Shaping a nanobody against an HD-GYP domain-containing protein

A protein surface on which nonpolar and charged side chains lie side by side poses a problem of balance. Covering a nonpolar group releases water and is generally favorable, whereas covering a charge is costly unless a suitable partner takes the water's place. The surface considered here belongs to an HD-GYP domain-containing protein from unclassified Acidobacteriota, and the binder is a nanobody of 115 residues. Every structure is computed, and every statement about binding is inferred from those models rather than measured.

The target sequence, which may be one domain of the protein, is: MVPGADPEAVADEQRRAHQLRVVVDLTCAVLRQGRLRRAEAEELVAATRRRALELFPGKEDVFDLVLAPRFARLLEEFVRPRDGARVLPFRRR

The starting nanobody is: QLQLVESGGGLVQAGGSMRLSCAASRNIADFLVGWHRQAPGKQRELVAKIEGTSADYADSVKGRFTISRDNTKNTVYLQMNSLKVEDTAVYYCAAINQALFRRYWGQGTQVTVSS

In silico complex, binder last:
Amino acid sequence: MVPGADPEAVADEQRRAHQLRVVVDLTCAVLRQGRLRRAEAEELVAATRRRALELFPGKEDVFDLVLAPRFARLLEEFVRPRDGARVLPFRRR
Amino acid sequence: QLQLVESGGGLVQAGGSMRLSCAASRNIADFLVGWHRQAPGKQRELVAKIEGTSADYADSVKGRFTISRDNTKNTVYLQMNSLKVEDTAVYYCAAINQALFRRYWGQGTQVTVSS
């Protein structure tokens, strides 16, 4: 227990951290499925960011250092890069 | 609850090398650890970070700086080679506990590169 910390405030912080972990794990799992188009995947990441900052207001820098690069790696690995090709999708069968 | 102490800074001539250390008061193997720097009149910027075995660098230091860690000593290092005058700054260690979504900062160490 942190000295001077309200036990109820500590429990609330831990609950919010758990909720964030659940949301992040879900986002990662969905991205890893490789079923989203780039724009859809980017919107999922943006929604995840908004939720993270609702749970932890003012922690943009922590999100940007820890989670944003993780999502960027998942986008590169499981989602096609956005090279402006969205206007002219090309498929051959 | 986590203390970070930077050391190894000082005065060095351009072209020289220096190694910074960031000693943690407890195990930080699962933390994302980064080095930031702040030159006079400028905003603090990320220089390098390490998460597990994955390291990333700012473009301005790629090929010259290397971040590494020794988890047996709870210490993260920044090896700085081919130093330039523009590398002059206060260098700060930062560690992020991802599970608690919390960042910890050290007090910083001055690096001064003279021409």
């Amino acid at each position: 227990m942190v000295p001077g910390a309200d036990p109820e405030a500590v429990a609330d912080e831990q609950r919010r951290a758990h909720q964030l972990r659940v949301v992040v794990d879900l986002t990662c799992a969905v991205l890893r499925q490789g079923r989203l188009r780039r724009a859809e995947a980017e919107e999922l990441v943006a929604a995840t960011r908004r939720r993270a900052l609702e749970l932890f207001p003012g922690k943009e820098d922590v999100f940007d250092l820890v989670l944003a690069p993780r999502f960027a790696r998942l986008l590169e690995e499981f989602v096609r890069p956005r090279d402006g090709a969205r206007v002219l999708p090309f498929r051959r069968r | 609850q986590l203390q970070l102490v930077e050391s190894g800074g000082g005065l060095v001539q351009a072209g020289g090398s220096m190694r910074l250390s960031c000693a943690a008061s407890r195990n930080i193997a699962d933390f994302l650890v980064g080095w930031h720097r702040q030159a006079p009149g400028k905003q603090r910027e990320l220089v390098a970070k390490i998460e597990g075995t994955s390291a990333d660098y700012a473009d301005s230091v790629k090929g010259r700086f290397t971040i590494s860690r020794d988890n047996t000593k709870n210490t993260v290092y920044l090896q700085m080679n081919s130093l330039k005058v523009e590398d002059t700054a206060v260098y700060y260690c930062a560690a992020i506990n991802q599970a608690l979504f919390r960042r910890y900062w050290g007090q910083g160490t001055q690096v001064t590169v003279s021409s």

Residues are numbered sequentially along each chain, not by an antibody scheme. Each step makes one mutation in the best design so far, called the reference. The first reference is the starting nanobody, which cannot be placed on the target with confidence.

The first step lies in CDR3, the third of the nanobody's binding loops. Engineered into the reference, the F101→N mutation is predicted to loosen binding. Neither the phenylalanine nor the smaller, polar asparagine yields a reliable complex, so no contact can explain the difference.

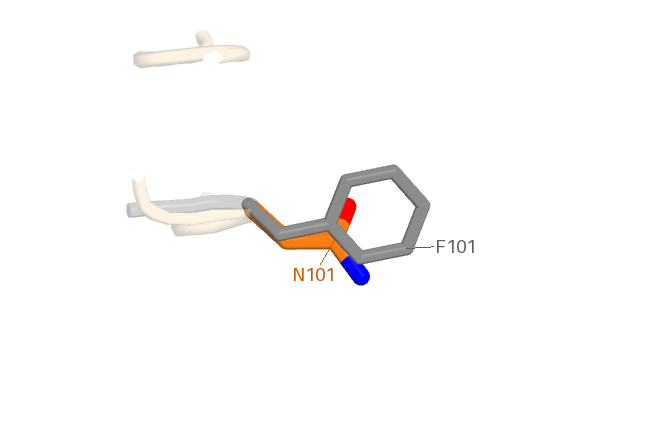
F101→N is shown with the old binder laid onto the new pose, the old side chain gray and the new one orange; target residues, blue elsewhere, are too distant to be drawn. The close-ups each come from a single predicted structure, whose polar contacts are dashed; the text goes by what most predictions agree on, which may be fewer bonds.

With I96→V, also in CDR3, the computed affinity roughly matches that of the reference. The valine rests against target V66, but there is no dependable placement of the isoleucine to compare it with. The mutation is not kept.

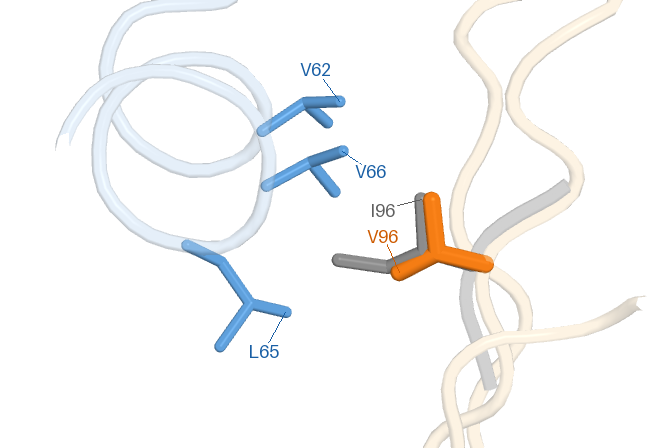
I96→V is shown with target V62, L65 and V66.

In the F101→L variant, predicted recognition of the target is greatly improved. The nanobody now adopts a defined pose, with L101 against target L20, K59 and V62. Leucine is nonpolar like phenylalanine but smaller and more flexible, and it plausibly fits better among two aliphatic side chains and the hydrocarbon stem of a lysine. This variant becomes the reference.

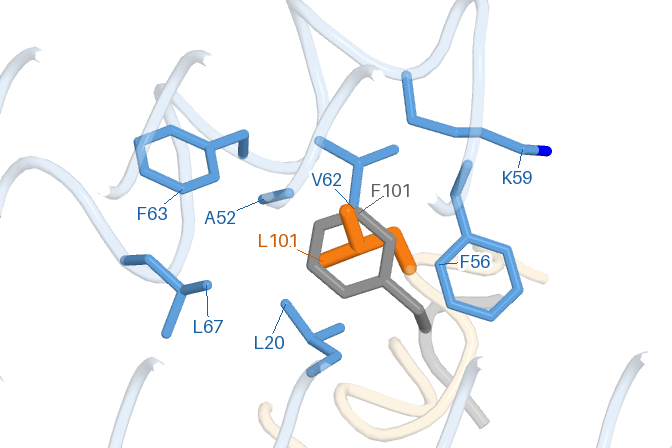
F101→L is shown among target L20, A52, F56, K59, V62, F63 and L67.

The modelled grip of the E51→R variant, altered in CDR2, loosens. The glutamate only grazes target R70, whereas the arginine forms a hydrogen bond to the backbone of target V66, and binder L32 gains contact with target L65. These additions may be outweighed by the cost of bringing a positive charge near R70. E51 stays.

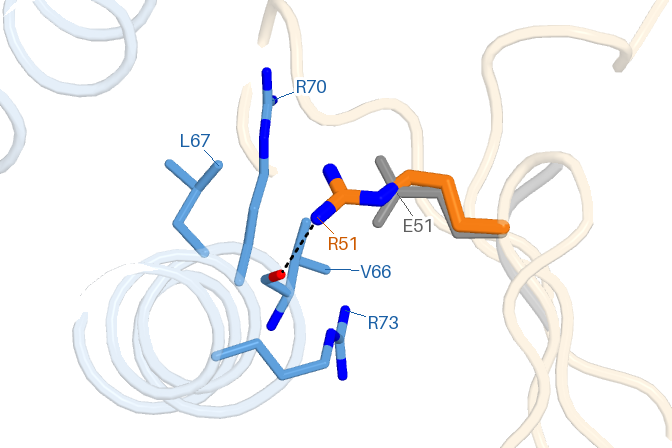
E51→R is shown with target V66, L67, R70 and R73.

For R103→M in CDR3, the interface is expected to be far worse than that of the reference. The arginine forms a salt bridge with target D61, which neutral methionine cannot do. Methionine lies against target L65 instead, and binder I96 loses contact with target V62. The new nonpolar contact seems a poor exchange for the charge pair, and R103 is retained.

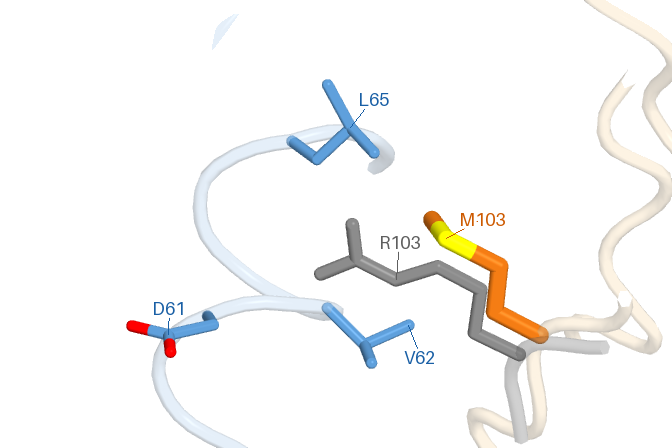
R103→M is shown with target D61, V62 and L65.

Introduced into CDR2, the K49→E mutation sharply weakens predicted binding. The lysine leans on target L65, while the shorter glutamate finds no lasting contact. The damage extends to CDR3, where I96 leaves target V62 and R103 loses its salt bridge with target D61. K49 may therefore help to seat the wider interface, although the effects of length and charge cannot be separated. The reference is unchanged.

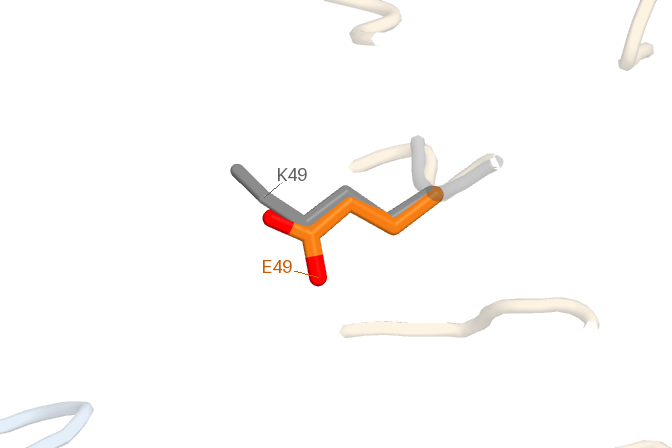
K49→E is shown with the old binder laid onto the new pose and no target residue near enough to draw.

With I96→F, the computed affinity falls far below that of the reference. Both side chains touch target V62, L65 and V66, so the contacts alone do not explain the loss. One possibility is that this helical surface accommodates compact, branched side chains more easily than a broad, rigid ring. I96 stays.

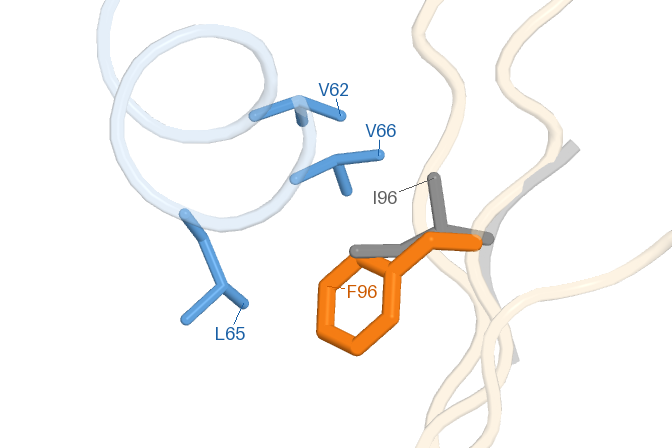
I96→F is shown with target V62, L65 and V66.

In the CDR3 variant L100→Y, predicted recognition is improved over the reference. Leucine contacts target E13 and F56, and tyrosine keeps both while also reaching A17. The aromatic ring probably covers this part of the surface more completely. Y100 is carried forward together with L101.

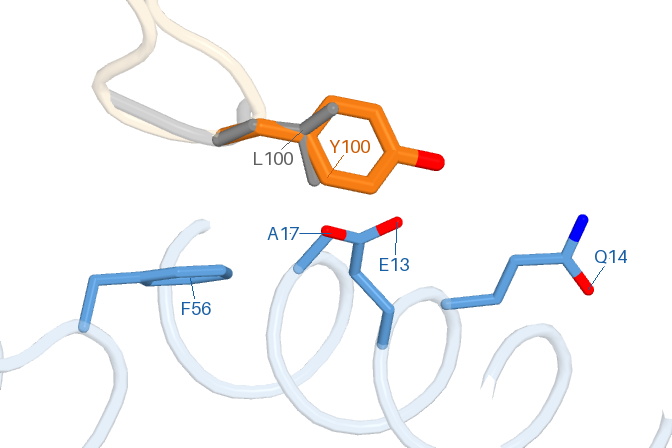
L100→Y is shown with target E13, Q14, A17 and F56.

The modelled grip of the A99→E variant, one position earlier in the loop, neither tightens nor loosens appreciably. Alanine and glutamate alike merely brush target A17, L20 and F56, which suggests that the added charge can remain in water. With no gain, the alanine is kept.

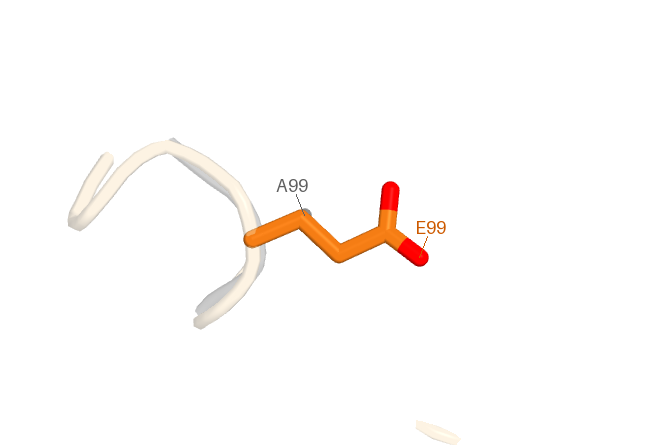
A99→E is shown with no target residue near enough to draw.

For A99→T, the interface is expected to be worse than that of the reference. The same marginal contacts with target A17, L20 and F56 persist and offer no explanation. Because the larger glutamate is tolerated, size alone is an unlikely cause; threonine's branching next to the backbone may instead disturb the loop. A99 again remains.

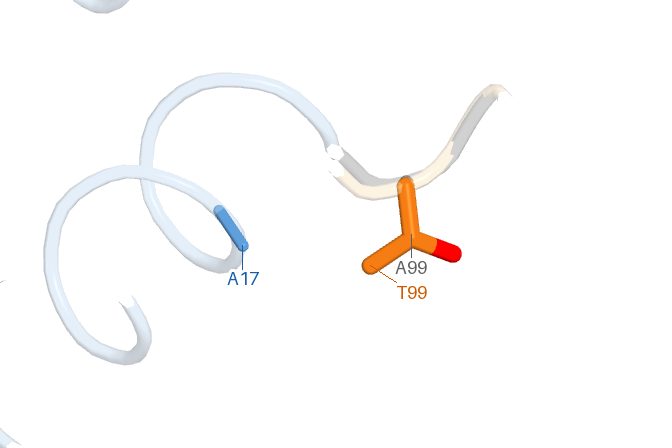
A99→T is shown with target A17.

Engineered into CDR1, the L32→G mutation leaves predicted binding about the same. Removing the side chain ends its contact with target V66, and binder E51 loses the salt bridge that it makes with target R70 in the current reference. However, E51 now lies against V66, and binder framework residue L46 meets target L65. This rearrangement may compensate for the losses, but it brings no advantage, and L32 is retained.

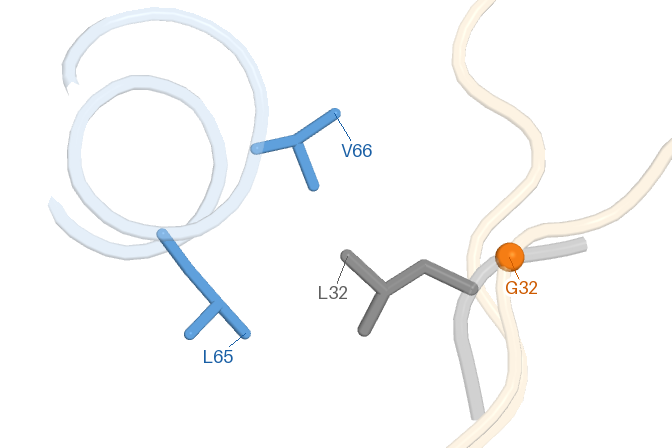
L32→G is shown with target L65 and V66.

With Y100→R, the computed affinity drops steeply. The arginine preserves the tyrosine's contacts with target E13, A17 and F56 and even adds a salt bridge to E13, so no missing contact accounts for the result. A charge may be costly to hold beside nonpolar A17 and F56, and E13 already has a partner in binder R102. The tyrosine stays.

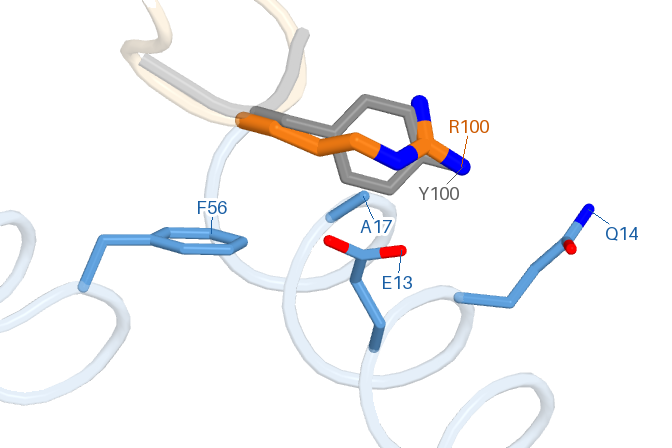
Y100→R is shown with target E13, Q14, A17 and F56.

In the CDR3 variant R102→Y, predicted recognition is far poorer than in the reference. The salt bridge with target E13 gives way to a hydrogen bond, and the ring rests against target M1, E13 and K59. Touching more of the target apparently does not make up for losing the complementary charge, and R102 is kept.

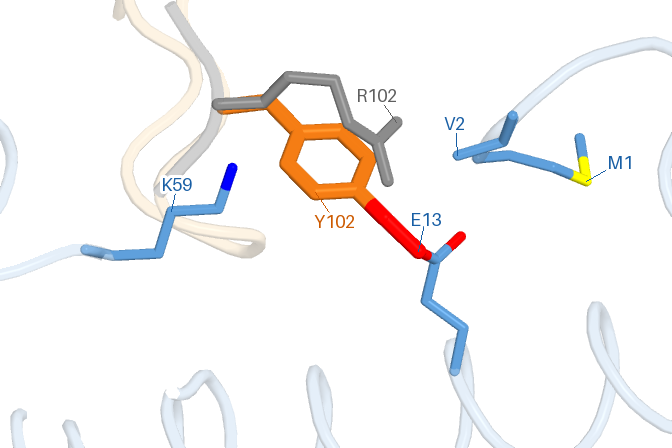
R102→Y is shown with target M1, V2, E13 and K59.

The modelled grip of the L101→D variant loosens drastically. In the reference, leucine sits among target L20, F56, K59 and V62; with aspartate, the nanobody can no longer be placed reliably. The likely reason is the cost of stripping water from a carboxylate in a largely nonpolar pocket, even with a lysine nearby. The mutation is discarded.

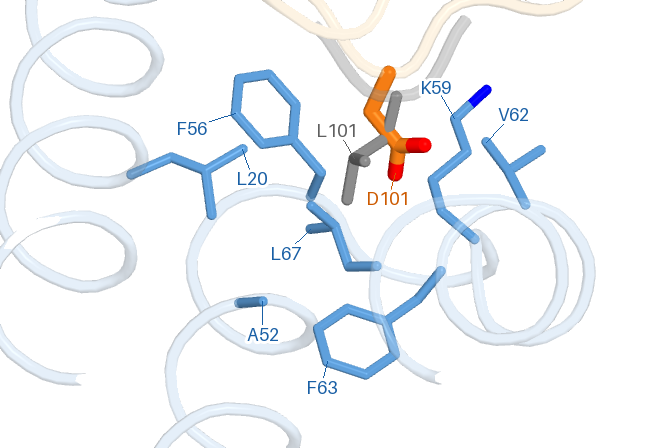
L101→D is shown with the variant laid onto the earlier design's pose, among target L20, A52, F56, K59, V62, F63 and L67.

For Q98→E in CDR3, the interface is expected to be better than that of the reference. Glutamine contacts target V66 and forms a hydrogen bond with R70. Glutamate, almost identical in shape, keeps V66, adds target L67 and makes a salt bridge with R70. The gain plausibly comes from supplying a charge where the geometry already suits it. E98 joins Y100 and L101 in the new reference.

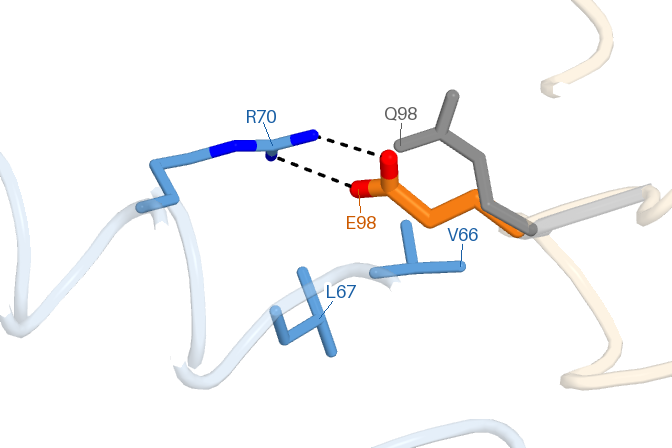
Q98→E is shown with target V66, L67 and R70.

Introduced into this reference, the L101→F reversion weakens predicted binding. Phenylalanine retains the leucine's contacts with target L20, F56, K59 and V62 and extends to A52, F63 and L67. Elsewhere, though, binder I96 and R103 stop packing against target V62, and binder Y100 leaves target F56. The larger ring seems to fill its pocket at the expense of the neighboring loop residues, in keeping with the earlier preference for leucine. L101 stays.

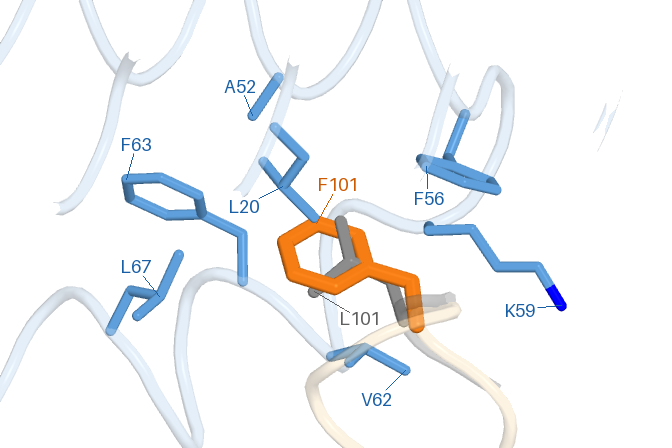
L101→F is shown among target L20, A52, F56, K59, V62, F63 and L67.

With R103→Y, the computed affinity is much lower than that of the reference. Tyrosine maintains the contact with target V62 but cannot form the salt bridge with D61. Methionine and tyrosine, two quite different neutral residues, thus share both the missing charge pair and a large predicted loss, which points to the charge as the important feature. R103 is retained.

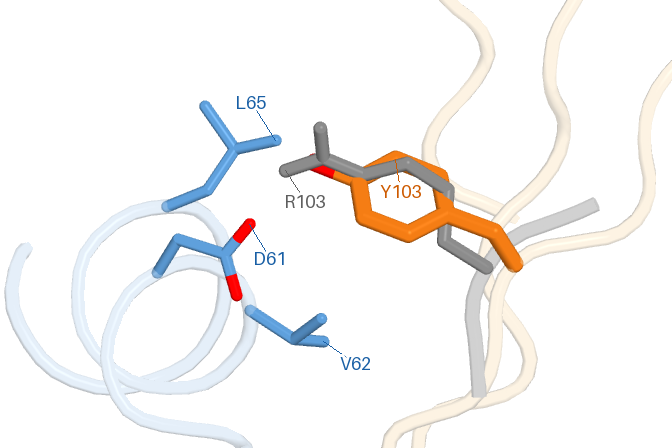
R103→Y is shown with target D61, V62 and L65.

In the Y100→F variant, predicted recognition is about equal to that of the reference. Phenylalanine keeps the contacts with target E13, A17 and F56 and also touches Q14. The tyrosine hydroxyl therefore appears to contribute little, but its removal brings no clear benefit, and Y100 remains.

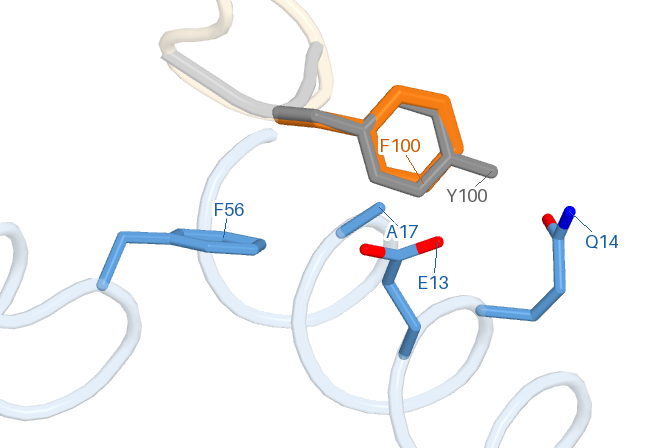
Y100→F is shown with target E13, Q14, A17 and F56.

The modelled grip of the Y100→L variant loosens. Leucine still meets target E13 and F56 but no longer reaches A17. This mirrors the earlier step at this position, now with E98 present, and supports the inference that an uncharged ring suits the surface better than a smaller aliphatic group. The reference stands.

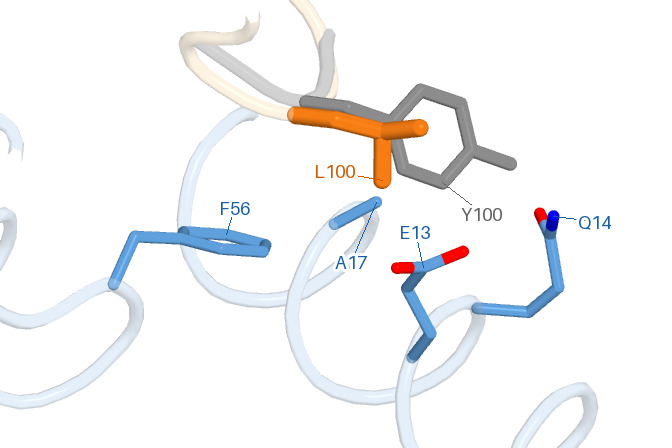
Y100→L is shown with target E13, Q14, A17 and F56.

The best design overall carries Q98→E, L100→Y and F101→L, all in CDR3. It has a confidently modelled interface and is predicted to bind far better than the starting nanobody.

Its sequence is: QLQLVESGGGLVQAGGSMRLSCAASRNIADFLVGWHRQAPGKQRELVAKIEGTSADYADSVKGRFTISRDNTKNTVYLQMNSLKVEDTAVYYCAAINEAYLRRYWGQGTQVTVSS

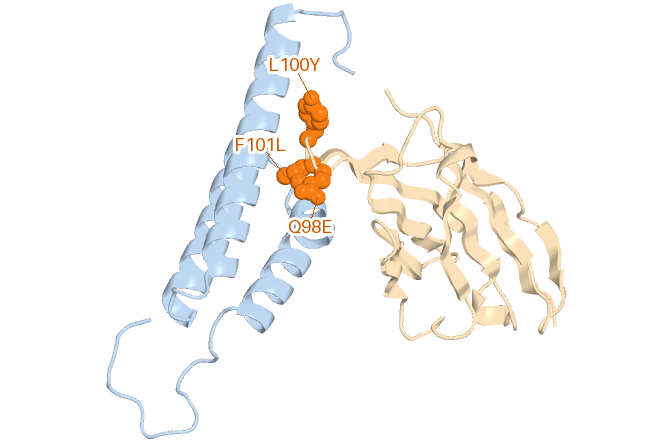
The final complex is shown with the target pale blue, the binder pale orange and the side chains that differ from the start as orange spheres.

Taken together, the predictions favor a binder whose CDR3 presents a closely fitted nonpolar center flanked by complementary charges. At the center, they favor leucine at position 101 for the pocket of target L20, F56, K59 and V62, isoleucine at 96 against V62, L65 and V66, and tyrosine or phenylalanine at 100 over E13, A17 and F56. Around it, they favor pairing binder E98 with target R70, binder R102 with target E13, and binder R103 with target D61. Outside CDR3, they favor keeping binder K49 against target L65, whereas the side chain of binder L32 appears dispensable.

The predictions disfavor a polar or charged residue at binder position 101, arginine or leucine at 100, phenylalanine at 96 or 101, threonine at 99, neutral replacements for the arginines at 102 and 103, and charge reversal at 49 or 51. Several variants gain contacts and still fare worse, so what the models appear to reward on this target is a side chain that matches its local surface while leaving its neighbors' contacts intact.